Researcher: The target is an aromatic ring-opening dioxygenase from the Terrabacteria group, and the site mixes greasy side chains with acidic groups and exposed backbone. How does a nanobody cover the first without leaving the others short of polar partners?

The target sequence is: MTISFNHTIVAAKNKQESASFFTTLFGLPDAVPAGHFLAVALENGVSLDFAEPPIEFQPQHYAFLVGEDDFDRIYGLIVEWGLDHWADPRQTLPGTINTNDGGRGVYFLDPSGHYLEIITRPYGSGR

The starting nanobody is: EVQLVESGGGLVQPGGSLRLSCAASGFFFSVNLMSWVRQAPGKGLEWVADITGDERHTYYVDSVKGRFTISRDNAKKSLYLQMNSLRAEDTAVYYCARAMRLGGNRRKFLHRGQGTLVTVSS

Predicted structure:
């Protein structure tokens, strides 16, 4: 048995909107209510538990490793929906993707202002 | 289907004020750059103002800086333009637009509403 990341709370301004954004964009099953959370299951068994904290929260960064076909589909929706997106984390290369590590990657925002990223290859894997 | 419905236009005297509203539906409003654009009689479209989805950044064409304020309410899926110190040159049809910022201060307007007429006249 190794240490595995099991779940995290994702703070949301509106948890229904945020959970729906994630499931629609990533093509995941609908969120499941779990107490005060809306739980979105990733394919590796990790859960994103959306909550509406009563206080202001700081934006966080969430990066997702996706297959090539999933990247095509998700990026197609990013463009179709007109989402601001960038090749870089400092937002200096708008409207483009990167080819870091011999794969593809892109940054964009969720409804709550979190920095999201999808990549097709792990950081450092292609040098 | 994406819908953008503008309201609040009308006739106003120079120096007056108007507040435009836009009701949005059919998309994840809070993740899009939203803009106001206008078209004066016999002229092309002119970009007026942007506000980012997270509400942190606003941008204005020079001719309206200090007079117009763009805002949004993501919970109500609404976009607003407060127009103060109106001038005859502000007469135009004003459109709410779902927008995407490109490099080099360029914008792509993905959808716009039917518009609301603002007439500034004595």
């Amino acid at each position: 048995m190794t240490i595995s990341f099991n779940h995290t709370i994702v703070a949301a301004k509106n948890k229904q909107e945020s959970a729906s954004f994630f499931t629609t964009l990533f093509g995941l099953p609908d969120a499941v209510p779990a107490g005060h959370f809306l739980a979105v299951a990733l394919e590796n068994g990790v859960s994103l538990d959306f909550a509406e904290p009563p206080i202001e929260f700081q934006p966080q960064h969430y990066a997702f490793l996706v297959g090539e076909d999933d990247f095509d589909r998700i990026y197609g929706l990013i463009v179709e929906w007109g989402l601001d997106h960038w090749a870089d984390p400092r937002q200096t290369l708008p409207g483009t993707i990167n080819t870091n590590d011999g794969g593809r990657g892109v940054y964009f925002l969720d409804p709550s202002g979190h920095y999201l990223e999808i990549i097709t290859r792990p950081y450092g894997s292609g040098r | 289907e994406v819908q953008l419905v503008e309201s609040g236009g009308g006739l106003v005297q120079p120096g007056g004020s108007l507040r435009l509203s836009c009701a949005a539906s059919g998309f994840f409003f809070s993740v899009n750059l939203m803009s106001w654009v206008r078209q004066a009689p016999g002229k092309g479209l002119e970009w007026v103002a942007d506000i980012t989805g997270d509400e942190r950044h606003t941008y204005y064409v020079d001719s309206v800086k200090g007079r117009f304020t763009i805002s949004r309410d993501n919970a109500k899926k609404s976009l607003y333009l407060q127009m103060n110190s109106l001038r005859a040159e502000d007469t135009a049809v004003y459109y709410c637009a779902r927008a995407m910022r490109l490099g080099g201060n360029r914008r792509k307007f993905l959808h716009r509403g039917q518009g609301t007429l603002v007439t500034v006249s004595s």

Modeller: All structures and outcomes here come from computation, not experiment. Numbering runs sequentially along each chain, not by an antibody scheme. Every change is in the binder, and each variant is compared with the baseline, the best design so far.

Researcher: F28 in CDR1 rests against target S20, F21 and W81. With F28Q, does the binder hold on any differently?

Modeller: Yes, it is predicted to lose hold, and no reliable pose emerges. A polar amide probably suits those two helical aromatics poorly.

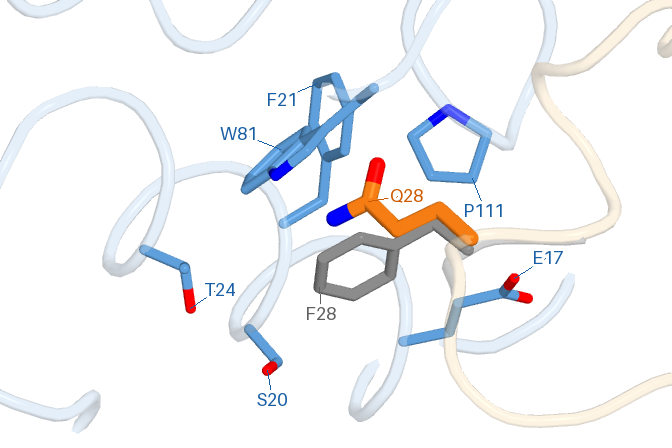
F28Q laid onto the earlier pose near target F21 and W81, with the old side chain gray, the new one orange and target residues blue. Dashes in these pictures mark polar contacts in a single prediction; a bond that most other predictions lack is treated as absent in the text.

Researcher: Does F28L, which stays hydrophobic against that patch, tighten or loosen the modelled complex?

Modeller: It loosens it, leaving the placement uncertain. Greasiness alone seems insufficient, perhaps because leucine lacks a broad, flat face.

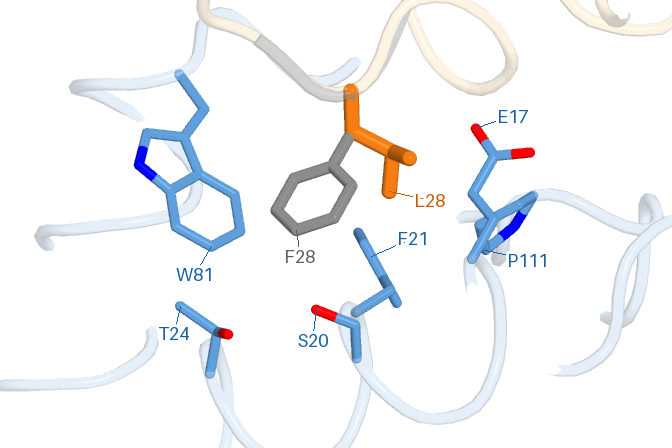
F28L laid onto the earlier pose beside target S20, F21 and W81.

Researcher: In CDR1, V31 nestles among target F21, L83, D110 and P111, while L33 grazes target D84. How does V31F+L33H look for binding?

Modeller: Poor; predicted binding deteriorates, with no dependable pose. Phenylalanine may crowd the space valine fills, though either change could be responsible.

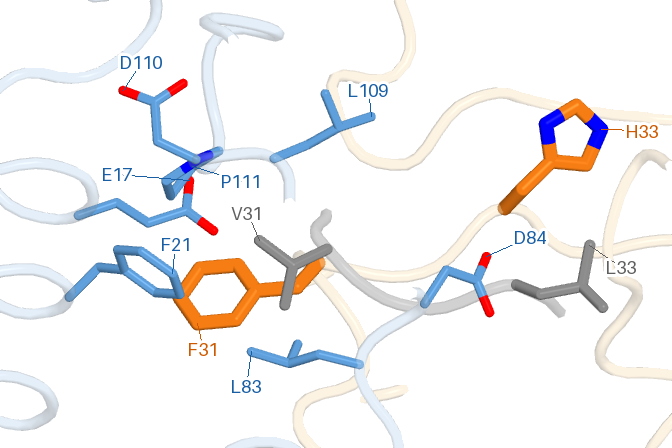
V31F+L33H with target F21, L83, D84 and P111.

Researcher: F28T+R56K replaces the ring against target F21 and W81, plus a CDR2 arginine with no lasting contact. What would you anticipate?

Modeller: A decline in predicted binding. The pose is unresolved, and losing the ring would fit the earlier results, but its effect isn't isolated.

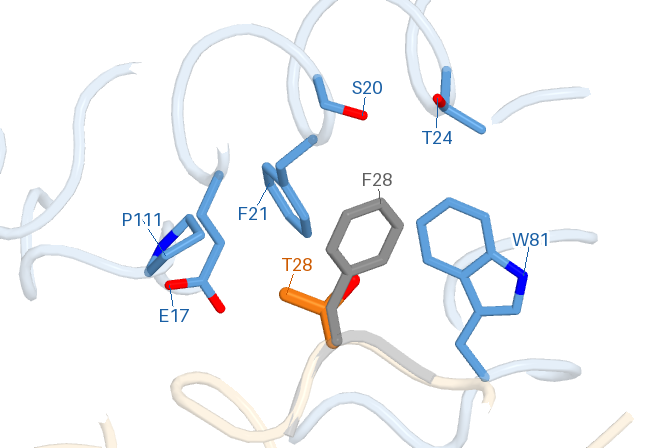
F28T laid onto the earlier pose near target F21 and W81.

Researcher: H57 in CDR2 has no regular partner, and M100 in CDR3 lies against target G82. How does H57F+M100L alter recognition?

Modeller: Modelled recognition worsens, so the starting design remains the baseline. Without a trustworthy pose, the contacts don't explain why.

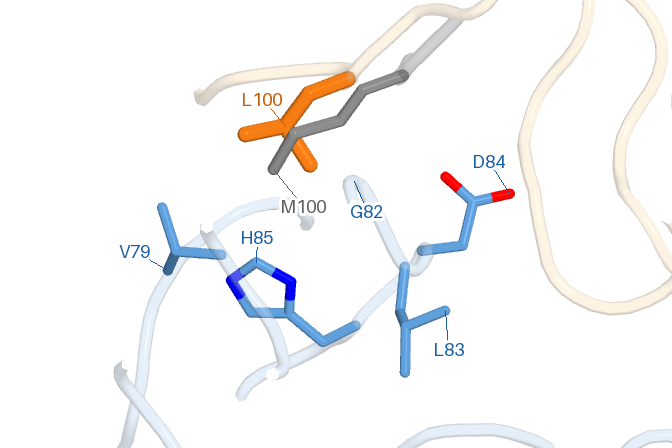
M100L with target V79, G82 and L83.

Researcher: F28W+T52S enlarges the ring on target S20, F21 and W81 and trims a CDR2 residue with no stable contact. Does the hold differ?

Modeller: Yes, it is predicted to hold on better, and both changes enter the baseline. W28 keeps the same partners. Binder D54 gains contact with target L109, while binder L110 leaves target G82. The larger indole plausibly covers the patch more fully, although T52S may contribute.

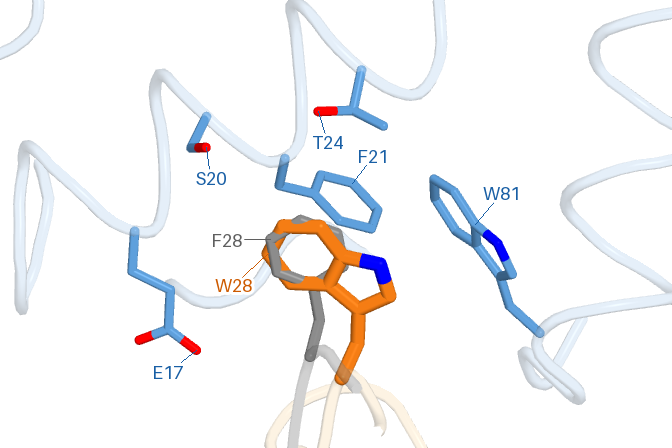
F28W with target S20, F21 and W81.

Researcher: S30 in CDR1 hydrogen-bonds to target E17 and touches target P111, which V31 also meets. Does S30K+V31T tighten or loosen the complex?

Modeller: It loosens the modelled complex greatly, and no clear pose remains. Lysine may not fit where serine bonds, or threonine may bury an unpaired hydroxyl.

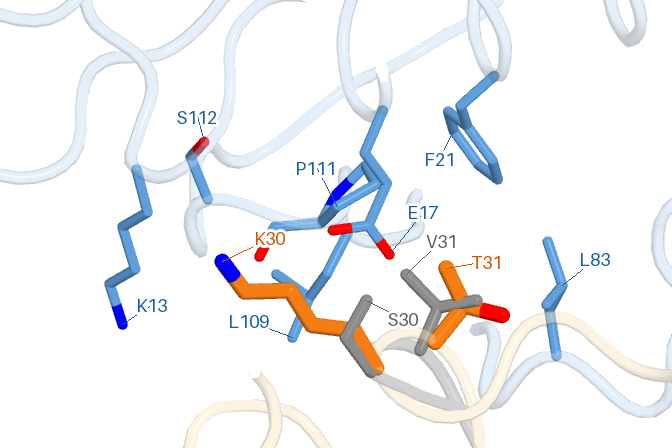
S30K+V31T laid onto the earlier pose near target E17, L83 and P111.

Researcher: W28 and V31 both touch target F21, reaching target W81 and L83 respectively. How does W28Y+V31Y look?

Modeller: Very poor; predicted binding deteriorates sharply. With the placement uncertain, this pair alone cannot separate lost coverage at 28 from crowding at 31.

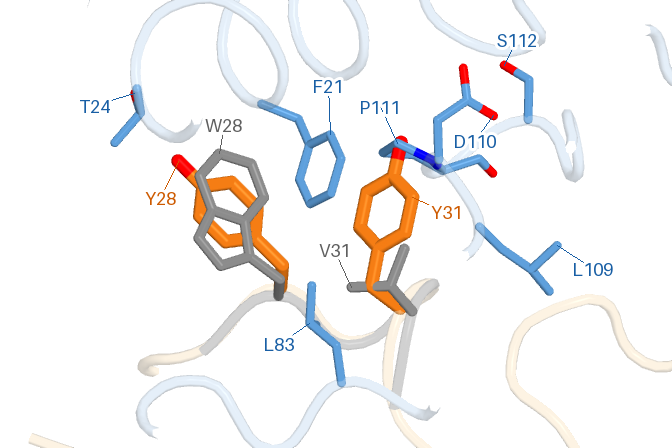
W28Y+V31Y laid onto the earlier pose near target F21, L83 and P111.

Researcher: What would you anticipate from V31Y alone, replacing the valine among target F21, L83, D110 and P111?

Modeller: A steep predicted decline, again without a reliable pose. This change is damaging even with W28 present, probably because the hollow is too small for tyrosine. The previous variant therefore says little about W28Y.

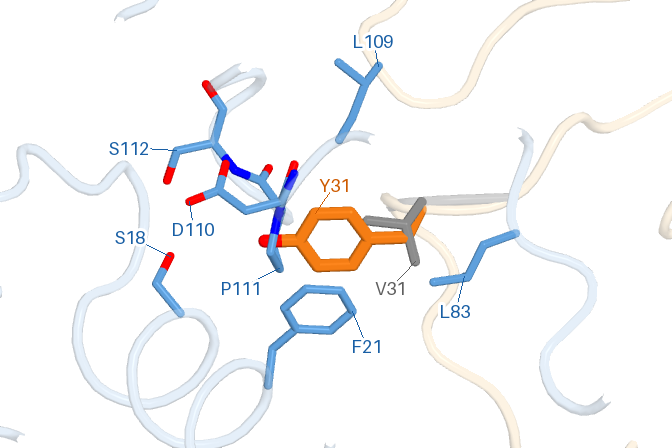
V31Y laid onto the earlier pose among target F21, L83, D110 and P111.

Researcher: How does V31P, in that same hollow, alter recognition?

Modeller: Computed recognition improves, and P31 joins the baseline. It trades target F21 for L109, keeping the other partners. Binder W28 reaches target P111, and binder L33 settles against target D84. Binder S30 moves its hydrogen bond from target E17 to the P111 backbone, while binder N32 loses its bond to target W81. Proline's compact ring may fill the space while restraining CDR1 in a useful shape.

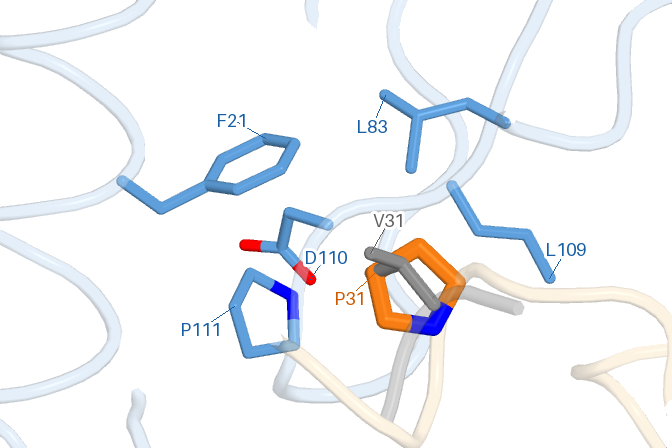
V31P with target L83, L109, D110 and P111.

Researcher: In CDR3, R101 forms a salt bridge with target D84 and touches target P94, while L110 now lies against target G82 again. Does R101H+L110V affect the hold?

Modeller: Yes, it loses much of its predicted hold and has no convincing pose. Histidine, shorter and mostly neutral, probably cannot keep the salt bridge, though L110V could also matter.

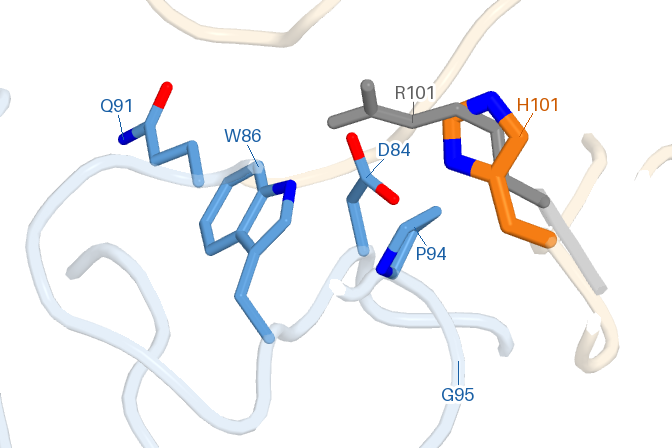
R101H with target D84, Q91 and P94.

Researcher: W28 now spans target E17, F21, T24, W81 and P111, and L33 leans on target D84. Does W28V+L33R tighten or loosen things?

Modeller: It loosens the modelled complex greatly, and the pose shifts. R33 gains a salt bridge with target D84 and a hydrogen bond to the target G82 backbone. However, V28 has no lasting contact, binder S30 loses target P111, and binder P31 loses target L109. The new polar bonds apparently cannot offset those losses.

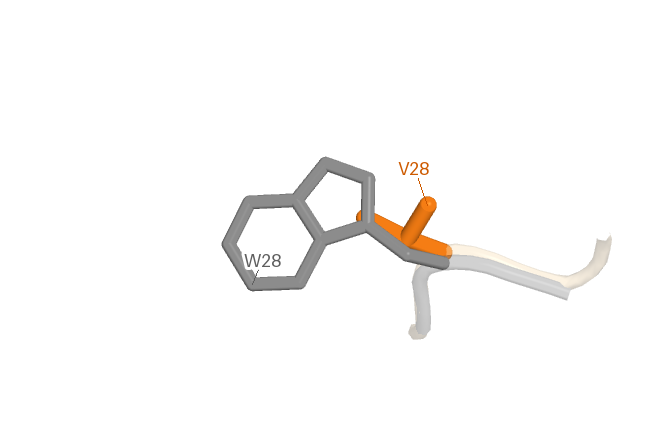
W28V with the old binder laid onto the new pose and no target residue close enough to draw.

Researcher: P31 touches target L83, L109, D110 and P111, while its neighbour N32 only brushes target W81, G82 and L83. How does P31M+N32T look?

Modeller: Poor; predicted binding deteriorates. M31 exchanges target L83 for F21 and gains a backbone hydrogen bond with target D84, while T32 stays peripheral. Binder S30, L33 and D54 lose packing against target P111, D84 and Y115 respectively. Despite some new contacts, giving up proline may disturb how the loops sit.

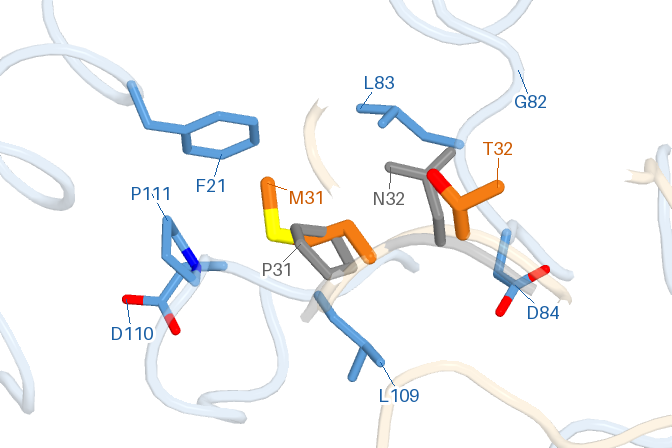
P31M+N32T with target F21, D84, L109 and P111.

Researcher: What would you anticipate from R101L alone, removing the arginine on target D84 and P94?

Modeller: A large decline in expected binding, with no settled pose. This isolates R101, whose charge and reach probably both matter beside the target's aspartate.

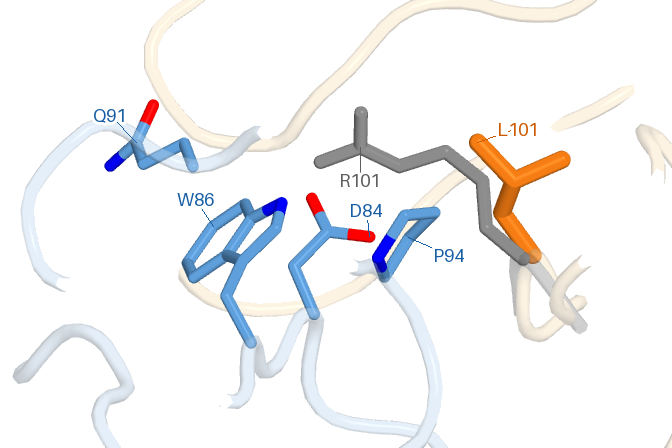
R101L with target D84, W86, Q91 and P94.

Researcher: N32 skims target W81, G82 and L83, and L33 rests on target D84. How does N32V+L33F alter recognition?

Modeller: Predicted recognition improves greatly, and both changes join the baseline. V32 still makes only glancing contact, and F33 lies against target D84. That aspartate gains a backbone-to-backbone hydrogen bond with binder P31 and packing from binder R101, although P31 leaves target D110 and P111. The pair may seat the loops better around D84, but neither change can be credited alone.

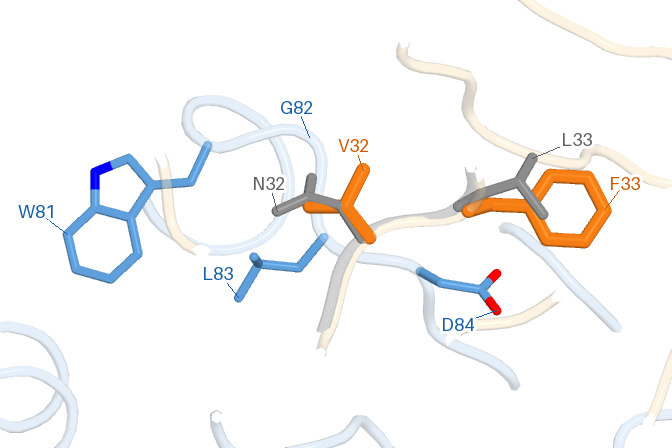
N32V+L33F with target W81, G82, L83 and D84.

Researcher: P31 now touches target L83 and L109 besides bonding to D84, and R101 engages target D84, Q91 and P94. Does P31G+R101S hold on differently?

Modeller: Yes, the predicted hold is far weaker, with no credible pose. Glycine probably slackens the loop, and serine cannot form the salt bridge; their shares are unknown.

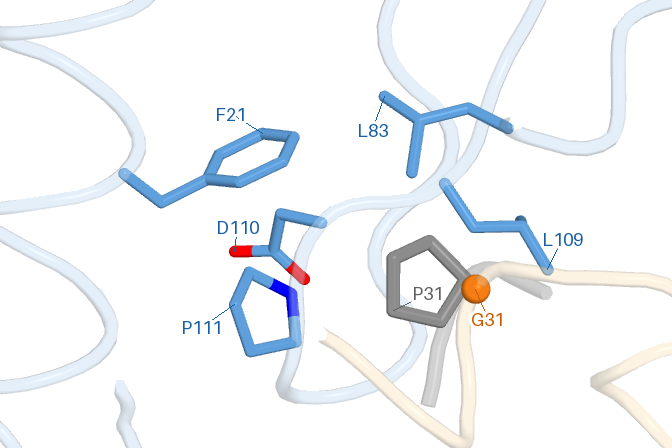
P31G with target F21, L83 and L109.

Researcher: W28 covers target E17, F21, W81 and P111, with P31 against target L83 and L109. Does W28T+P31V tighten or loosen the complex?

Modeller: It loosens the computed complex greatly, and the binder sits differently. T28 hydrogen-bonds to target D30, and V31 meets target P33 and L38. That relocation suggests the original site has lost its anchoring.

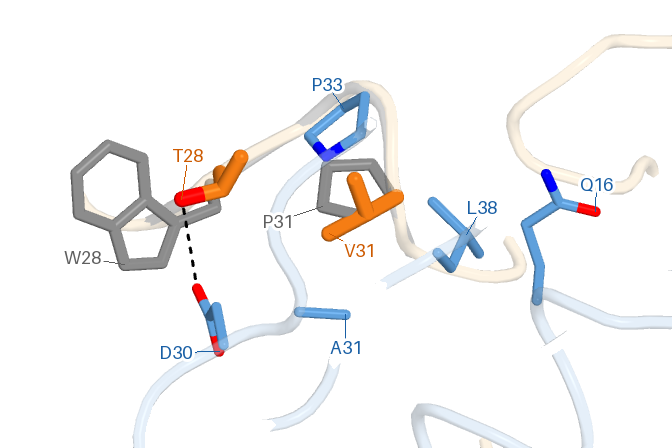
W28T+P31V with the old binder laid onto the new pose near target D30, P33 and L38.

Researcher: How does P31V look alone, replacing the proline on target L83, L109 and D84?

Modeller: Poor; predicted binding deteriorates, though less than with W28T alongside. V31 keeps target L83 and the D84 backbone bond, and trades target L109 for D110 and P111. Binder W28 and S30 both lose target P111. Despite gains elsewhere, valine seems to position its neighbours less well than proline.

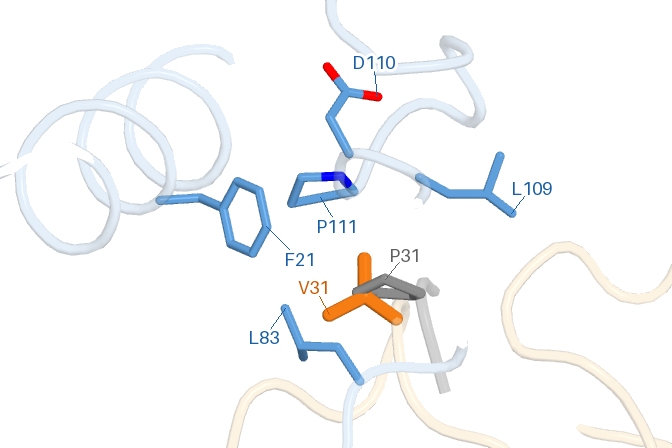
P31V with target L83, L109, D110 and P111.

Researcher: Which design comes out best overall?

Modeller: The one carrying F28W+V31P+N32V+L33F+T52S. It is predicted to bind far better than the start, with moderate confidence in its interface.

Its sequence is: EVQLVESGGGLVQPGGSLRLSCAASGFWFSPVFMSWVRQAPGKGLEWVADISGDERHTYYVDSVKGRFTISRDNAKKSLYLQMNSLRAEDTAVYYCARAMRLGGNRRKFLHRGQGTLVTVSS

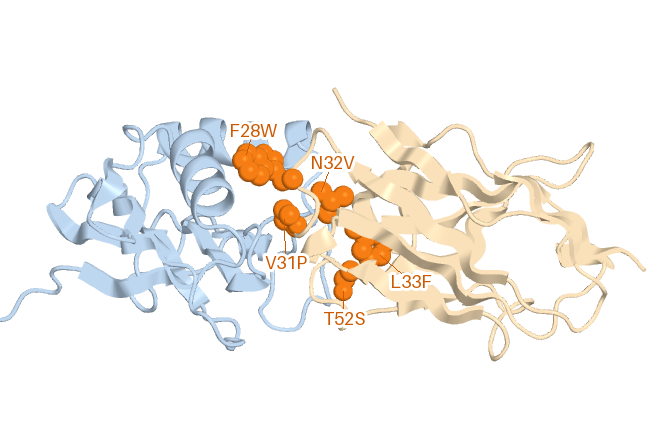
The whole final complex, with the target pale blue, the binder pale orange and side chains that differ from the start as orange spheres.

Researcher: What does this target want from a binder?

Modeller: The predictions favor a broad aromatic at binder position 28, tryptophan in the best design, against target F21 and W81. At 31 they favor compact, rigid proline beside target L83 and L109. Target D84 is engaged by the binder's P31 backbone, F33 ring and R101 charge, with V32 and F33 supported only as a pair.

Around that core, binder S30 and R98 bond to target backbone, binder D54 and H57 bond to target Q91, and framework K77 pairs with target E17, though none is tested alone. The predictions argue against small or non-aromatic residues at 28, bulky or flexible ones at 31, and giving up the arginine at 101.